The starting design here is an 87-residue minibinder: three helices and a loose tail, with all three helices lying against the target. The target is a protein-glutamate O-methyltransferase from an unclassified Hydrogenobaculum, and the sequence shown may be just one domain of it. Everything below is computed, not measured: the structures are models, and each effect on binding is a call based on how a structure prediction model rates the interface.

Target sequence: MIGIGSGFPILSKSDKPTSQRSIQTQQEINQLKSIDQDVRAHEMAHKIAGGDLTGPVNYKYVVGPNGKKYAVGGDVSIDVSSGPTPQATIKKMERVIKAALAPVDPSAQDRAVAAQAQQQLNQAQMELSQEGSNVSIYA

Starting binder: SYSLEEVRRLLERFFQRFLEKKVRKNPNLSEEEKKKYAAFYEEAKEEALEQYEKGEGAEAIDAVAEMEEELEEEEKSGRGGAWKKNQ

Structure prediction before any mutation:
Amino acid sequence: MIGIGSGFPILSKSDKPTSQRSIQTQQEINQLKSIDQDVRAHEMAHKIAGGDLTGPVNYKYVVGPNGKKYAVGGDVSIDVSSGPTPQATIKKMERVIKAALAPVDPSAQDRAVAAQAQQQLNQAQMELSQEGSNVSIYA
Amino acid sequence: SYSLEEVRRLLERFFQRFLEKKVRKNPNLSEEEKKKYAAFYEEAKEEALEQYEKGEGAEAIDAVAEMEEELEEEEKSGRGGAWKKNQ
């Protein structure tokens, strides 16, 4: 005998949670996923643009209601030390500025790094000019 | 390890996703700023390819590849149903 219902699609079904807490939990997870994607992409933009001038990415995590970690902040260290010559410092600081401003929404720290690099670039340009004068005096 | 063409495609996908989500849809950026970022990312892509060709930057490329794979798999086929991800 076959029941017309075969309507016993049994299944391991999920009982439909009617709790608003379940809906809020899923909304929080979706928000954390979106933040995590944005944070990781932001730091990867620094990393890719800075190349060997960047150190490892450091992420700040929170644990979501599903027990998984989500990045909600991060940073990438960028080598802002001067080069061995004024010419090398100029080339390096141009790269530092590009790397620091690579994300579309640079943080205040990112902008500060770029400003510092610009100042170092300017100082190296002045030193290059003065080295020509100082060399003449020394001789 | 990836061929240079695979790296180029990975970087193109990464920067196009980033450009779309963080630049083109960003109401706080002027059209001039959007153009500057697009040109900036094109240059960054070419520099990263150059570094990879010299044997540098592989860790960053691997990280990008993992992130792009996650984004492509993330719930796309589950959008219309209760597909469960196997982690």
């Amino acid at each position: 005998m076959i029941g017309i219902g075969s309507g016993f699609p049994i299944l391991s079904k999920s009982d439909k949670p009617t709790s608003q807490r379940s809906i809020q939990t899923q909304q929080e997870i979706n928000q954390l996923k979106s933040i995590d994607q944005d944070v990781r992409a932001h730091e990867m933009a620094h990393k890719i643009a800075g190349g060997d001038l960047t150190g490892p990415v450091n992420y700040k995590y929170v644990v979501g209601p599903n027990g998984k970690k989500y990045a909600v902040g991060g940073d990438v260290s960028i080598d802002v030390s001067s080069g061995p010559t004024p010419q090398a410092t100029i080339k390096k600081m141009e790269r530092v500025i590009k790397a620091a401003l690579a994300p579309v929404d640079p943080s205040a720290q990112d902008r500060a790094v770029a400003a510092q690099a610009q100042q170092q670039l300017n100082q190296a340009q002045m030193e290059l000019s003065q080295e020509g004068s100082n060399v003449s005096i020394y001789a | 390890s990836y061929s240079l063409e695979e790296v180029r495609r990975l970087l193109e996908r990464f920067f196009q996703r980033f450009l779309e989500k963080k630049v083109r849809k960003n109401p706080n950026l002027s059209e001039e700023e959007k153009k500057k970022y697009a040109a900036f990312y094109e240059e960054a892509k070419e520099e990263a390819l150059e570094q990879y060709e010299k044997g540098e930057g592989a860790e960053a490329i691997d990280a990008v590849a993992e992130m792009e794979e996650e984004l492509e798999e993330e719930e796309k086929s589950g959008r219309g149903g209760a597909w469960k991800k196997n982690q």

The site is mostly helical on the target side. Its middle is greasy and small (A41, M44, A45, I48), with a charged rim (D36, D38, R40, K47, R95, K98) and a loop running through P103, V104 and D105. In the starting model, binder helix 1 puts L11, F14, F15 and F18 over the greasy patch, while K22 and V23 reach V104. Helix 2 brings Y37 and Y41 to the loop's backbone and E43 and E47 to K98. Helix 3 sets V64 on I48 and E70 against R40. Each round below edits the template, meaning the best design so far.

The first round makes two edits, F14Y and Y41M. Summary for the pair: predicted to be a setback, and a large one, so the template stays. F14 sits on A41, M44, A45 and I48, while Y41 packs on A102 and hydrogen-bonds to the backbone of A102 and V104. The model doesn't settle on a pose for the variant, so there are no new contacts to read. Y14 would bring a polar hydroxyl to a greasy patch and M41 can't replace Y41's hydrogen bonds, but the round can't say which edit hurts.

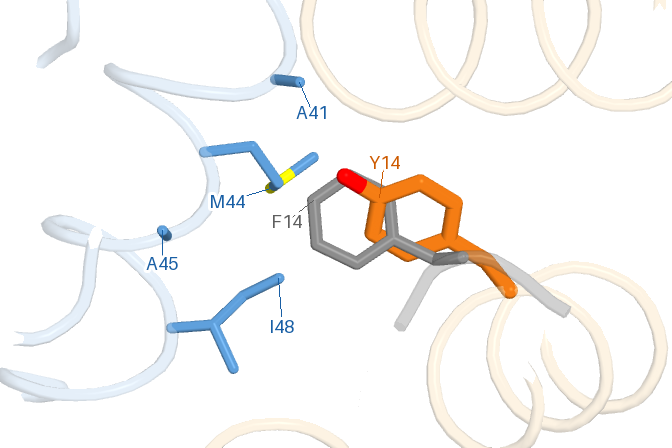
Close-up of F14Y, with the old side chain in gray, the new one in orange and the target's A41, M44, A45 and I48 in blue. Throughout, dashed lines are the polar contacts of just the one model drawn; only those that persist from model to model count as bonds in the text.

Next comes V23I, near the end of helix 1. The predicted effect on binding is unfavorable, plainly so, and V23 stays. V23 packs on the target's V104. I23 is just as greasy and only slightly larger, yet the model again gives no pose it trusts. The contacts don't explain why so mild an edit costs anything.

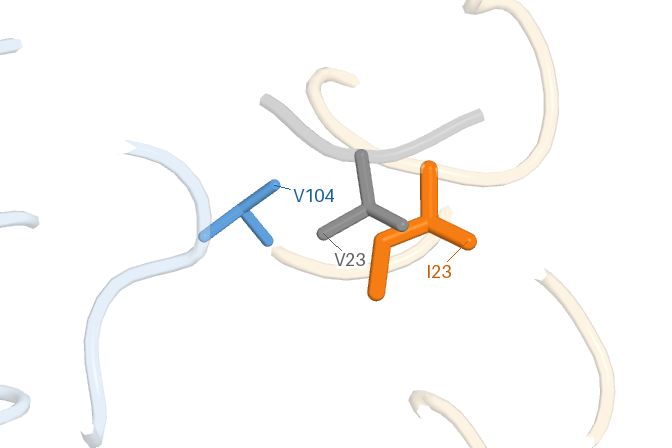
Close-up of V23I, with the target's V104.

Now K85E, out in the C-terminal tail. Verdict: an equivalent binder, as far as the model can tell, and the template is unchanged. Neither K85 nor E85 holds a steady contact with the target, so reversing the charge here probably has little to act on.

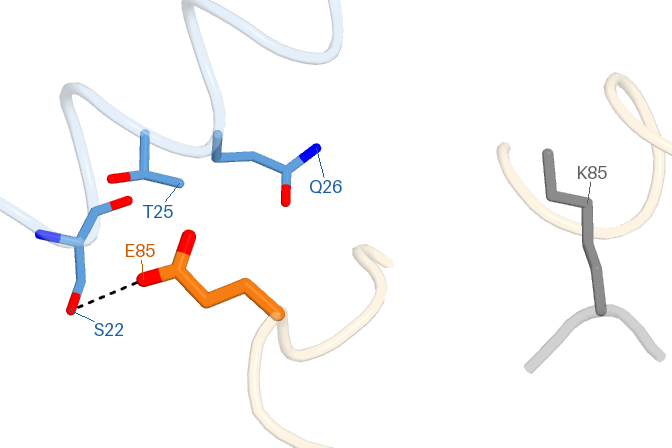
Close-up of K85E, with the old binder laid onto the new pose and the target's S22, T25 and Q26 drawn.

Back on helix 1, the edit is F18I. Summary for F18I: a predicted improvement, and a large one, so I18 goes into the template. F18 packs on A41, H42, A45, P103 and V104. I18 makes only light contact with A41, A45 and V104, so the gain comes despite less contact. Perhaps a smaller greasy side chain fits this spot with less crowding, but the contact list alone wouldn't predict the result.

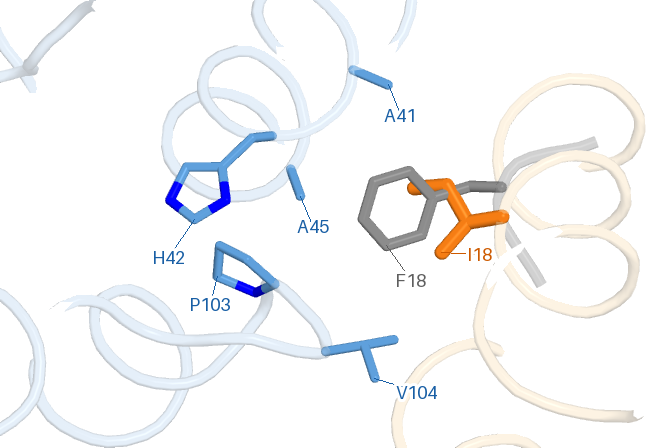
Close-up of F18I, with the target's A41, H42, A45, P103 and V104.

The next round pairs K22Y on helix 1 with A60Y on helix 3. Their combined effect is predicted to be strongly unfavorable, and neither is kept. In the current template K22 forms a salt bridge with D38 and packs on V104. Y22 still hydrogen-bonds to D38 and touches V104, but it has no positive charge to offer. Y60 spreads over M44, K47 and I48, where A60 touched only K47. More contact doesn't rescue the design, and the two edits can't be separated.

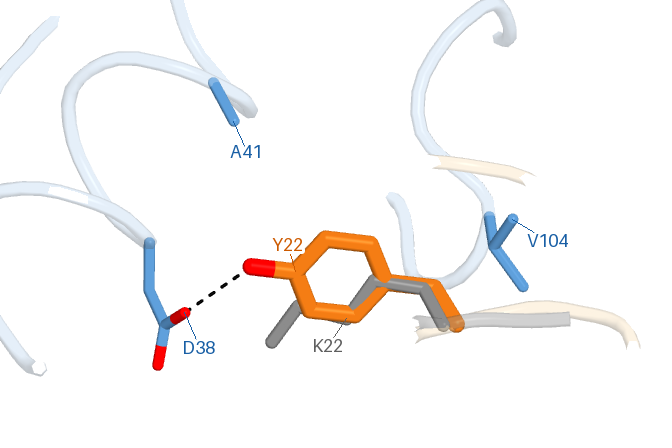
Close-up of K22Y, with the target's D38, A41 and V104.

I61T is on helix 3. Verdict: an impaired binder by prediction, and badly so, which leaves I61 in place. I61 only grazes the target's I48, and the variant has no dependable pose. With so little contact to lose, the damage may lie inside the binder, where a polar threonine could weaken greasy packing between helices. That is a guess the contacts can't confirm.

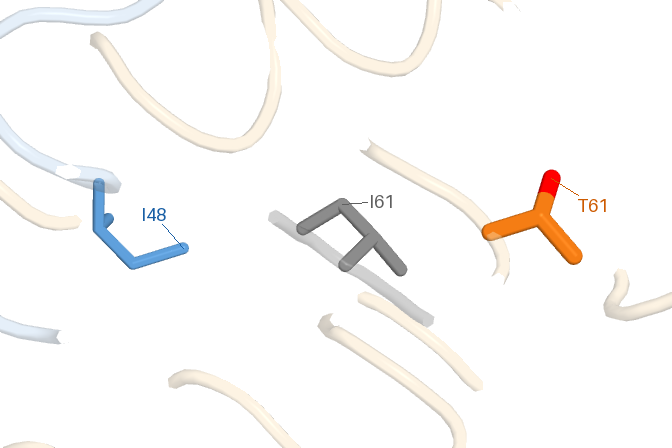
Close-up of I61T, with the variant laid onto the earlier design's pose and the target's I48 drawn.

K22 comes up again, this time as K22E. Summary for K22E: a setback in the model, plain in size, and the lysine stays. K22 pairs with D38, whereas E22 puts a negative charge near that same aspartate. E22 still packs on V104, so the likely problem is charge repulsion, not lost packing.

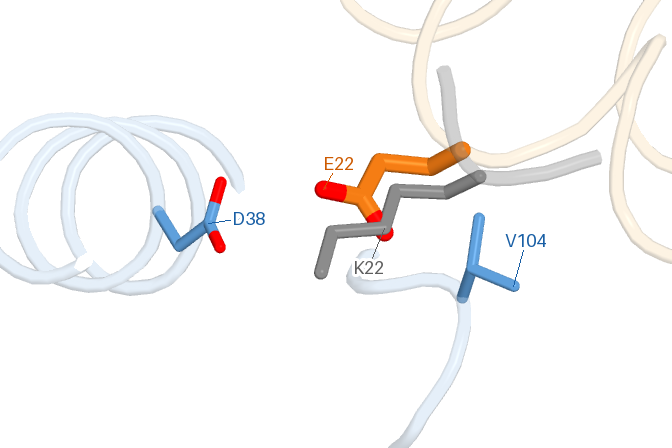
Close-up of K22E, with the target's D38 and V104.

Position 23 returns as V23Y. The effect on binding is predicted to be favorable, a plain gain, and Y23 joins the template. Oddly, Y23 has no steady contact of its own, though V23 packed on V104. Its neighbors take over: I18 and K21 now pack on V104, and K22 hydrogen-bonds to the backbone of P103. Y37 lets go of V104 and A60 lets go of K47. The benefit looks indirect, and the contacts don't show how Y23 brings it about.

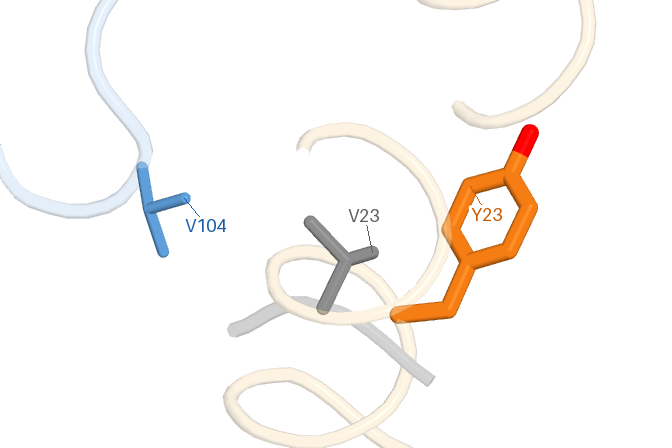
Close-up of V23Y, with the target's V104.

On helix 3, the edit is A60I. Verdict: an equivalent binder in the model's eyes, so A60 stays. A60 brushes M44 and I48, while I60 packs on M44, K47 and I48. F14 also regains I48, but Q51 loses G51, and E47 swaps its salt bridge with R95 for one with K98. The added greasy contact doesn't register as a gain.

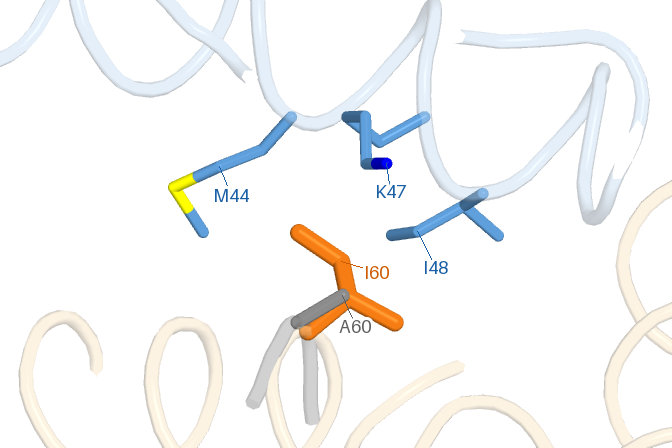
Close-up of A60I, with the target's M44, K47 and I48.

Then F14H, a single edit at the center of helix 1. Summary for F14H: a large predicted setback, and F14 remains. F14 packs on A41, M44 and A45. H14 keeps M44 and touches I48 but loses both alanines. Histidine is aromatic too, but smaller and more polar, which probably suits this greasy patch poorly.

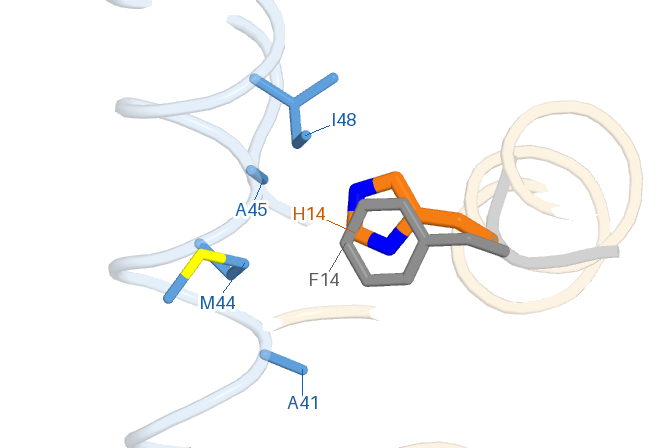
Close-up of F14H, with the target's A41, M44, A45 and I48.

Two edits go in together next, K21W and Q51K. The predicted effect on binding is strongly unfavorable, and the template is untouched. K21 forms a salt bridge with D38 and packs on V104. W21 covers A41 and V104 but gives up the charge pairing. On helix 2, Q51 rests on G51, while K51 sets a positive charge near R95. Either change could plausibly hurt, and nothing here says which one does.

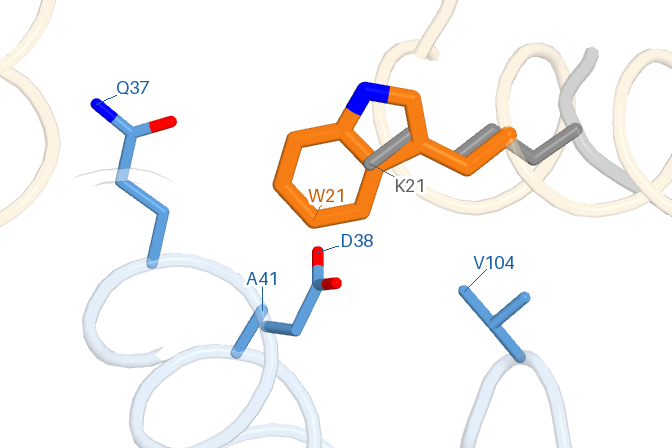
Close-up of K21W, with the target's Q37, D38, A41 and V104.

K22R keeps the positive charge. Verdict: an equivalent binder, by prediction, and K22 is retained. K22 hydrogen-bonds to the backbone of P103 and V104, and R22 does the same with L101 and P103. Both pack on V104. Two long, positively charged side chains do much the same job, which probably explains the tie.

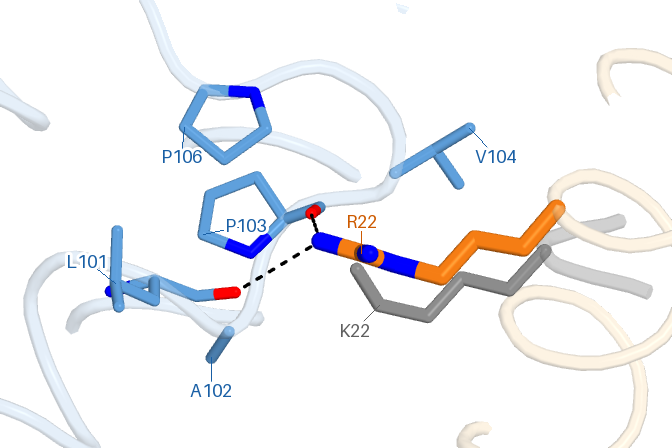
Close-up of K22R, with the target's L101, A102, P103, V104 and P106.

E43P puts a proline into helix 2. Summary for E43P: a neutral change on the model's reckoning, so E43 stays. E43 has a salt bridge with K98. P43 only packs on K98, and F40 loses A102. Proline is usually unwelcome inside a helix, so this tie is surprising, and the contacts don't account for it.

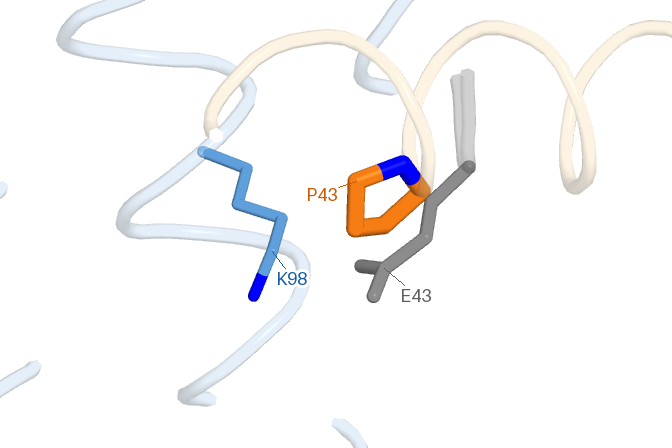
Close-up of E43P, with the target's K98.

The next pair is F40D on helix 2 and A63E on helix 3. Their joint effect is predicted to be favorable, a plain gain, and both enter the template. F40 packs on K98 and A102. D40 keeps only K98, but brings a negative charge to that lysine. A63 touches M44, while E63 keeps M44 and adds packing and a hydrogen bond to Y59. E47 also switches its salt bridge from R95 to K98. Both edits have something plausible to offer, and the credit can't be divided.

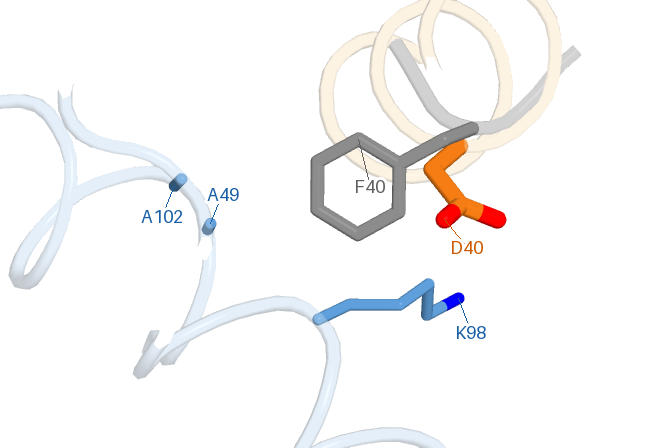
Close-up of F40D, with the target's A49, K98 and A102.

Position 51 gets Q51F. Verdict: modelled as an equivalent binder, and Q51 stays. Q51 lightly touches G51, D52 and R95. F51 packs more firmly on G51 and D52, yet nothing is gained. A large aromatic ring probably finds little greasy surface to use at this edge.

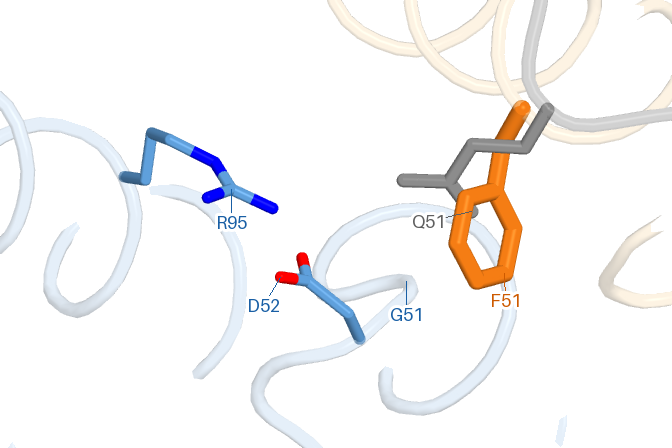
Close-up of Q51F, with the target's G51, D52 and R95.

K22E gets a second try, now on the updated template. Summary for K22E: a predicted setback again, this time a large one, and K22 stays. K22 now hydrogen-bonds to the backbone of L101 and P103. E22 keeps the packing on V104 but neither hydrogen bond. D40 and E47 also lose their contacts with K98, and V64 loses I48. Losing the positive charge seems the simplest common thread between the two tests.

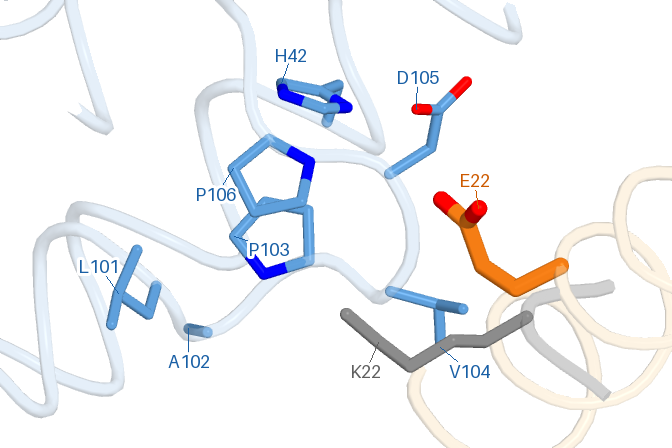
Close-up of K22E on the updated template, with the target's H42, L101, A102, P103, V104, D105 and P106.

E70K is on helix 3. The predicted effect on binding is null, and E70 is kept. E70 has a salt bridge with R40 but also sits near D36, a like charge. K70 has no steady contact, and E63 picks up the salt bridge with R40. That substitution may be why the loss doesn't show.

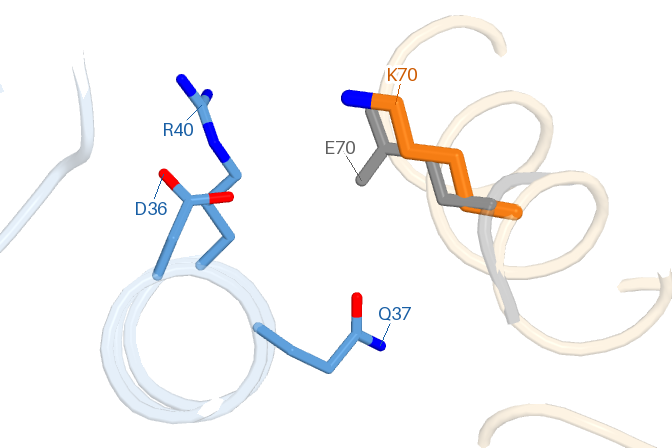
Close-up of E70K, with the target's D36, Q37 and R40.

The same E70K edit is then combined with K21A. Verdict: again an equivalent binder in the model, with no change to the template. A21 loses K21's salt bridge with D38 but still packs on V104. K70 just grazes Q37, and E63 again pairs with R40. Since E70K alone is also neutral, the K21 salt bridge appears to contribute little, at least in this setting.

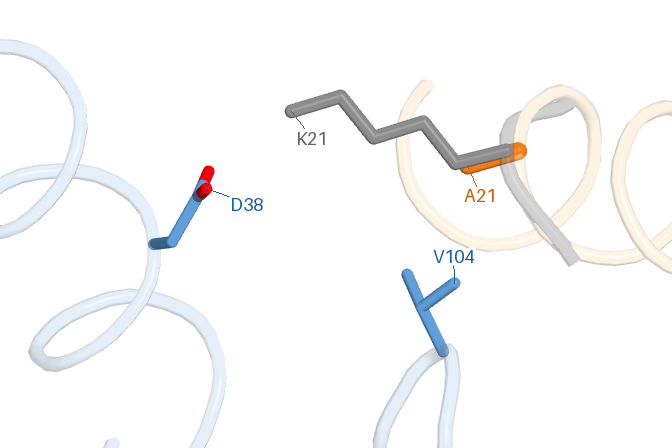
Close-up of K21A, with the target's D38 and V104.

The next two edits are F14G and K85S. Summary for the pair: a large predicted setback, and the template stands. F14 packs on A41, M44 and A45, while G14 barely reaches I48. The whole pose shifts, and both K22's hydrogen bond to L101 and Y41's packing on A102 disappear. S85 touches nothing steadily, as K85 did. Glycine leaves no side chain to fill the greasy patch, which is the likelier cause, though this round doesn't isolate it.

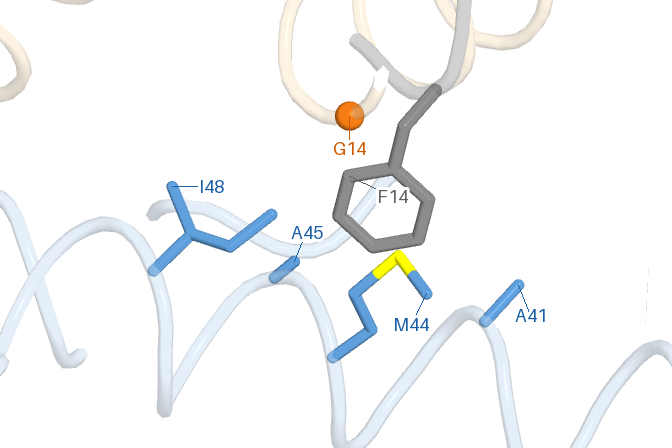
Close-up of F14G, with the target's A41, M44, A45 and I48.

That leaves the template from the F40D and A63E round as the overall best. It differs from the start by F18I, V23Y, F40D and A63E, and its predicted binding is far better.

Final binder: SYSLEEVRRLLERFFQRILEKKYRKNPNLSEEEKKKYAADYEEAKEEALEQYEKGEGAEAIDEVAEMEEELEEEEKSGRGGAWKKNQ

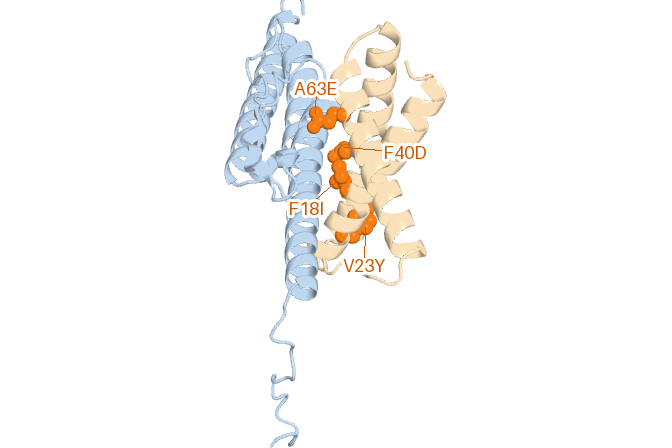
The whole final complex, with the target in pale blue, the binder in pale orange and the side chains that differ from the start as orange spheres.

So what does this target want, going by the predictions? First, a phenylalanine at 14, over A41, M44 and A45. Histidine alone is heavily penalized there, and the tyrosine and glycine versions also fail, though each came with a second edit. Nearby, position 18 favors isoleucine over phenylalanine, so bigger isn't always better on this patch.

Second, a long, positively charged side chain at 22, facing the loop from L101 to V104. Lysine and arginine come out level, and glutamate loses both times. Tyrosine also fails there, but only alongside A60Y. At 23, tyrosine beats valine and isoleucine trails it, though those tests used different templates and the reason is unclear.

Third, negative charge facing K98. E47 and D40 supply it in the final model, but D40 arrived together with E63, which reaches Y59, so their separate worth is unknown. E43 also pairs with K98, yet the model tolerates its loss.

Keep I61 greasy, even though it hardly meets the target. Positions 51, 60, 70 and 85 look forgiving: Q51F, A60I, E70K and K85E are all neutral. K21A looks tolerable too, while K21W failed only in company with Q51K. Above all, the predictions warn against putting polar groups under F14's patch, against negative charge at 22, and against assuming that more contact means better binding.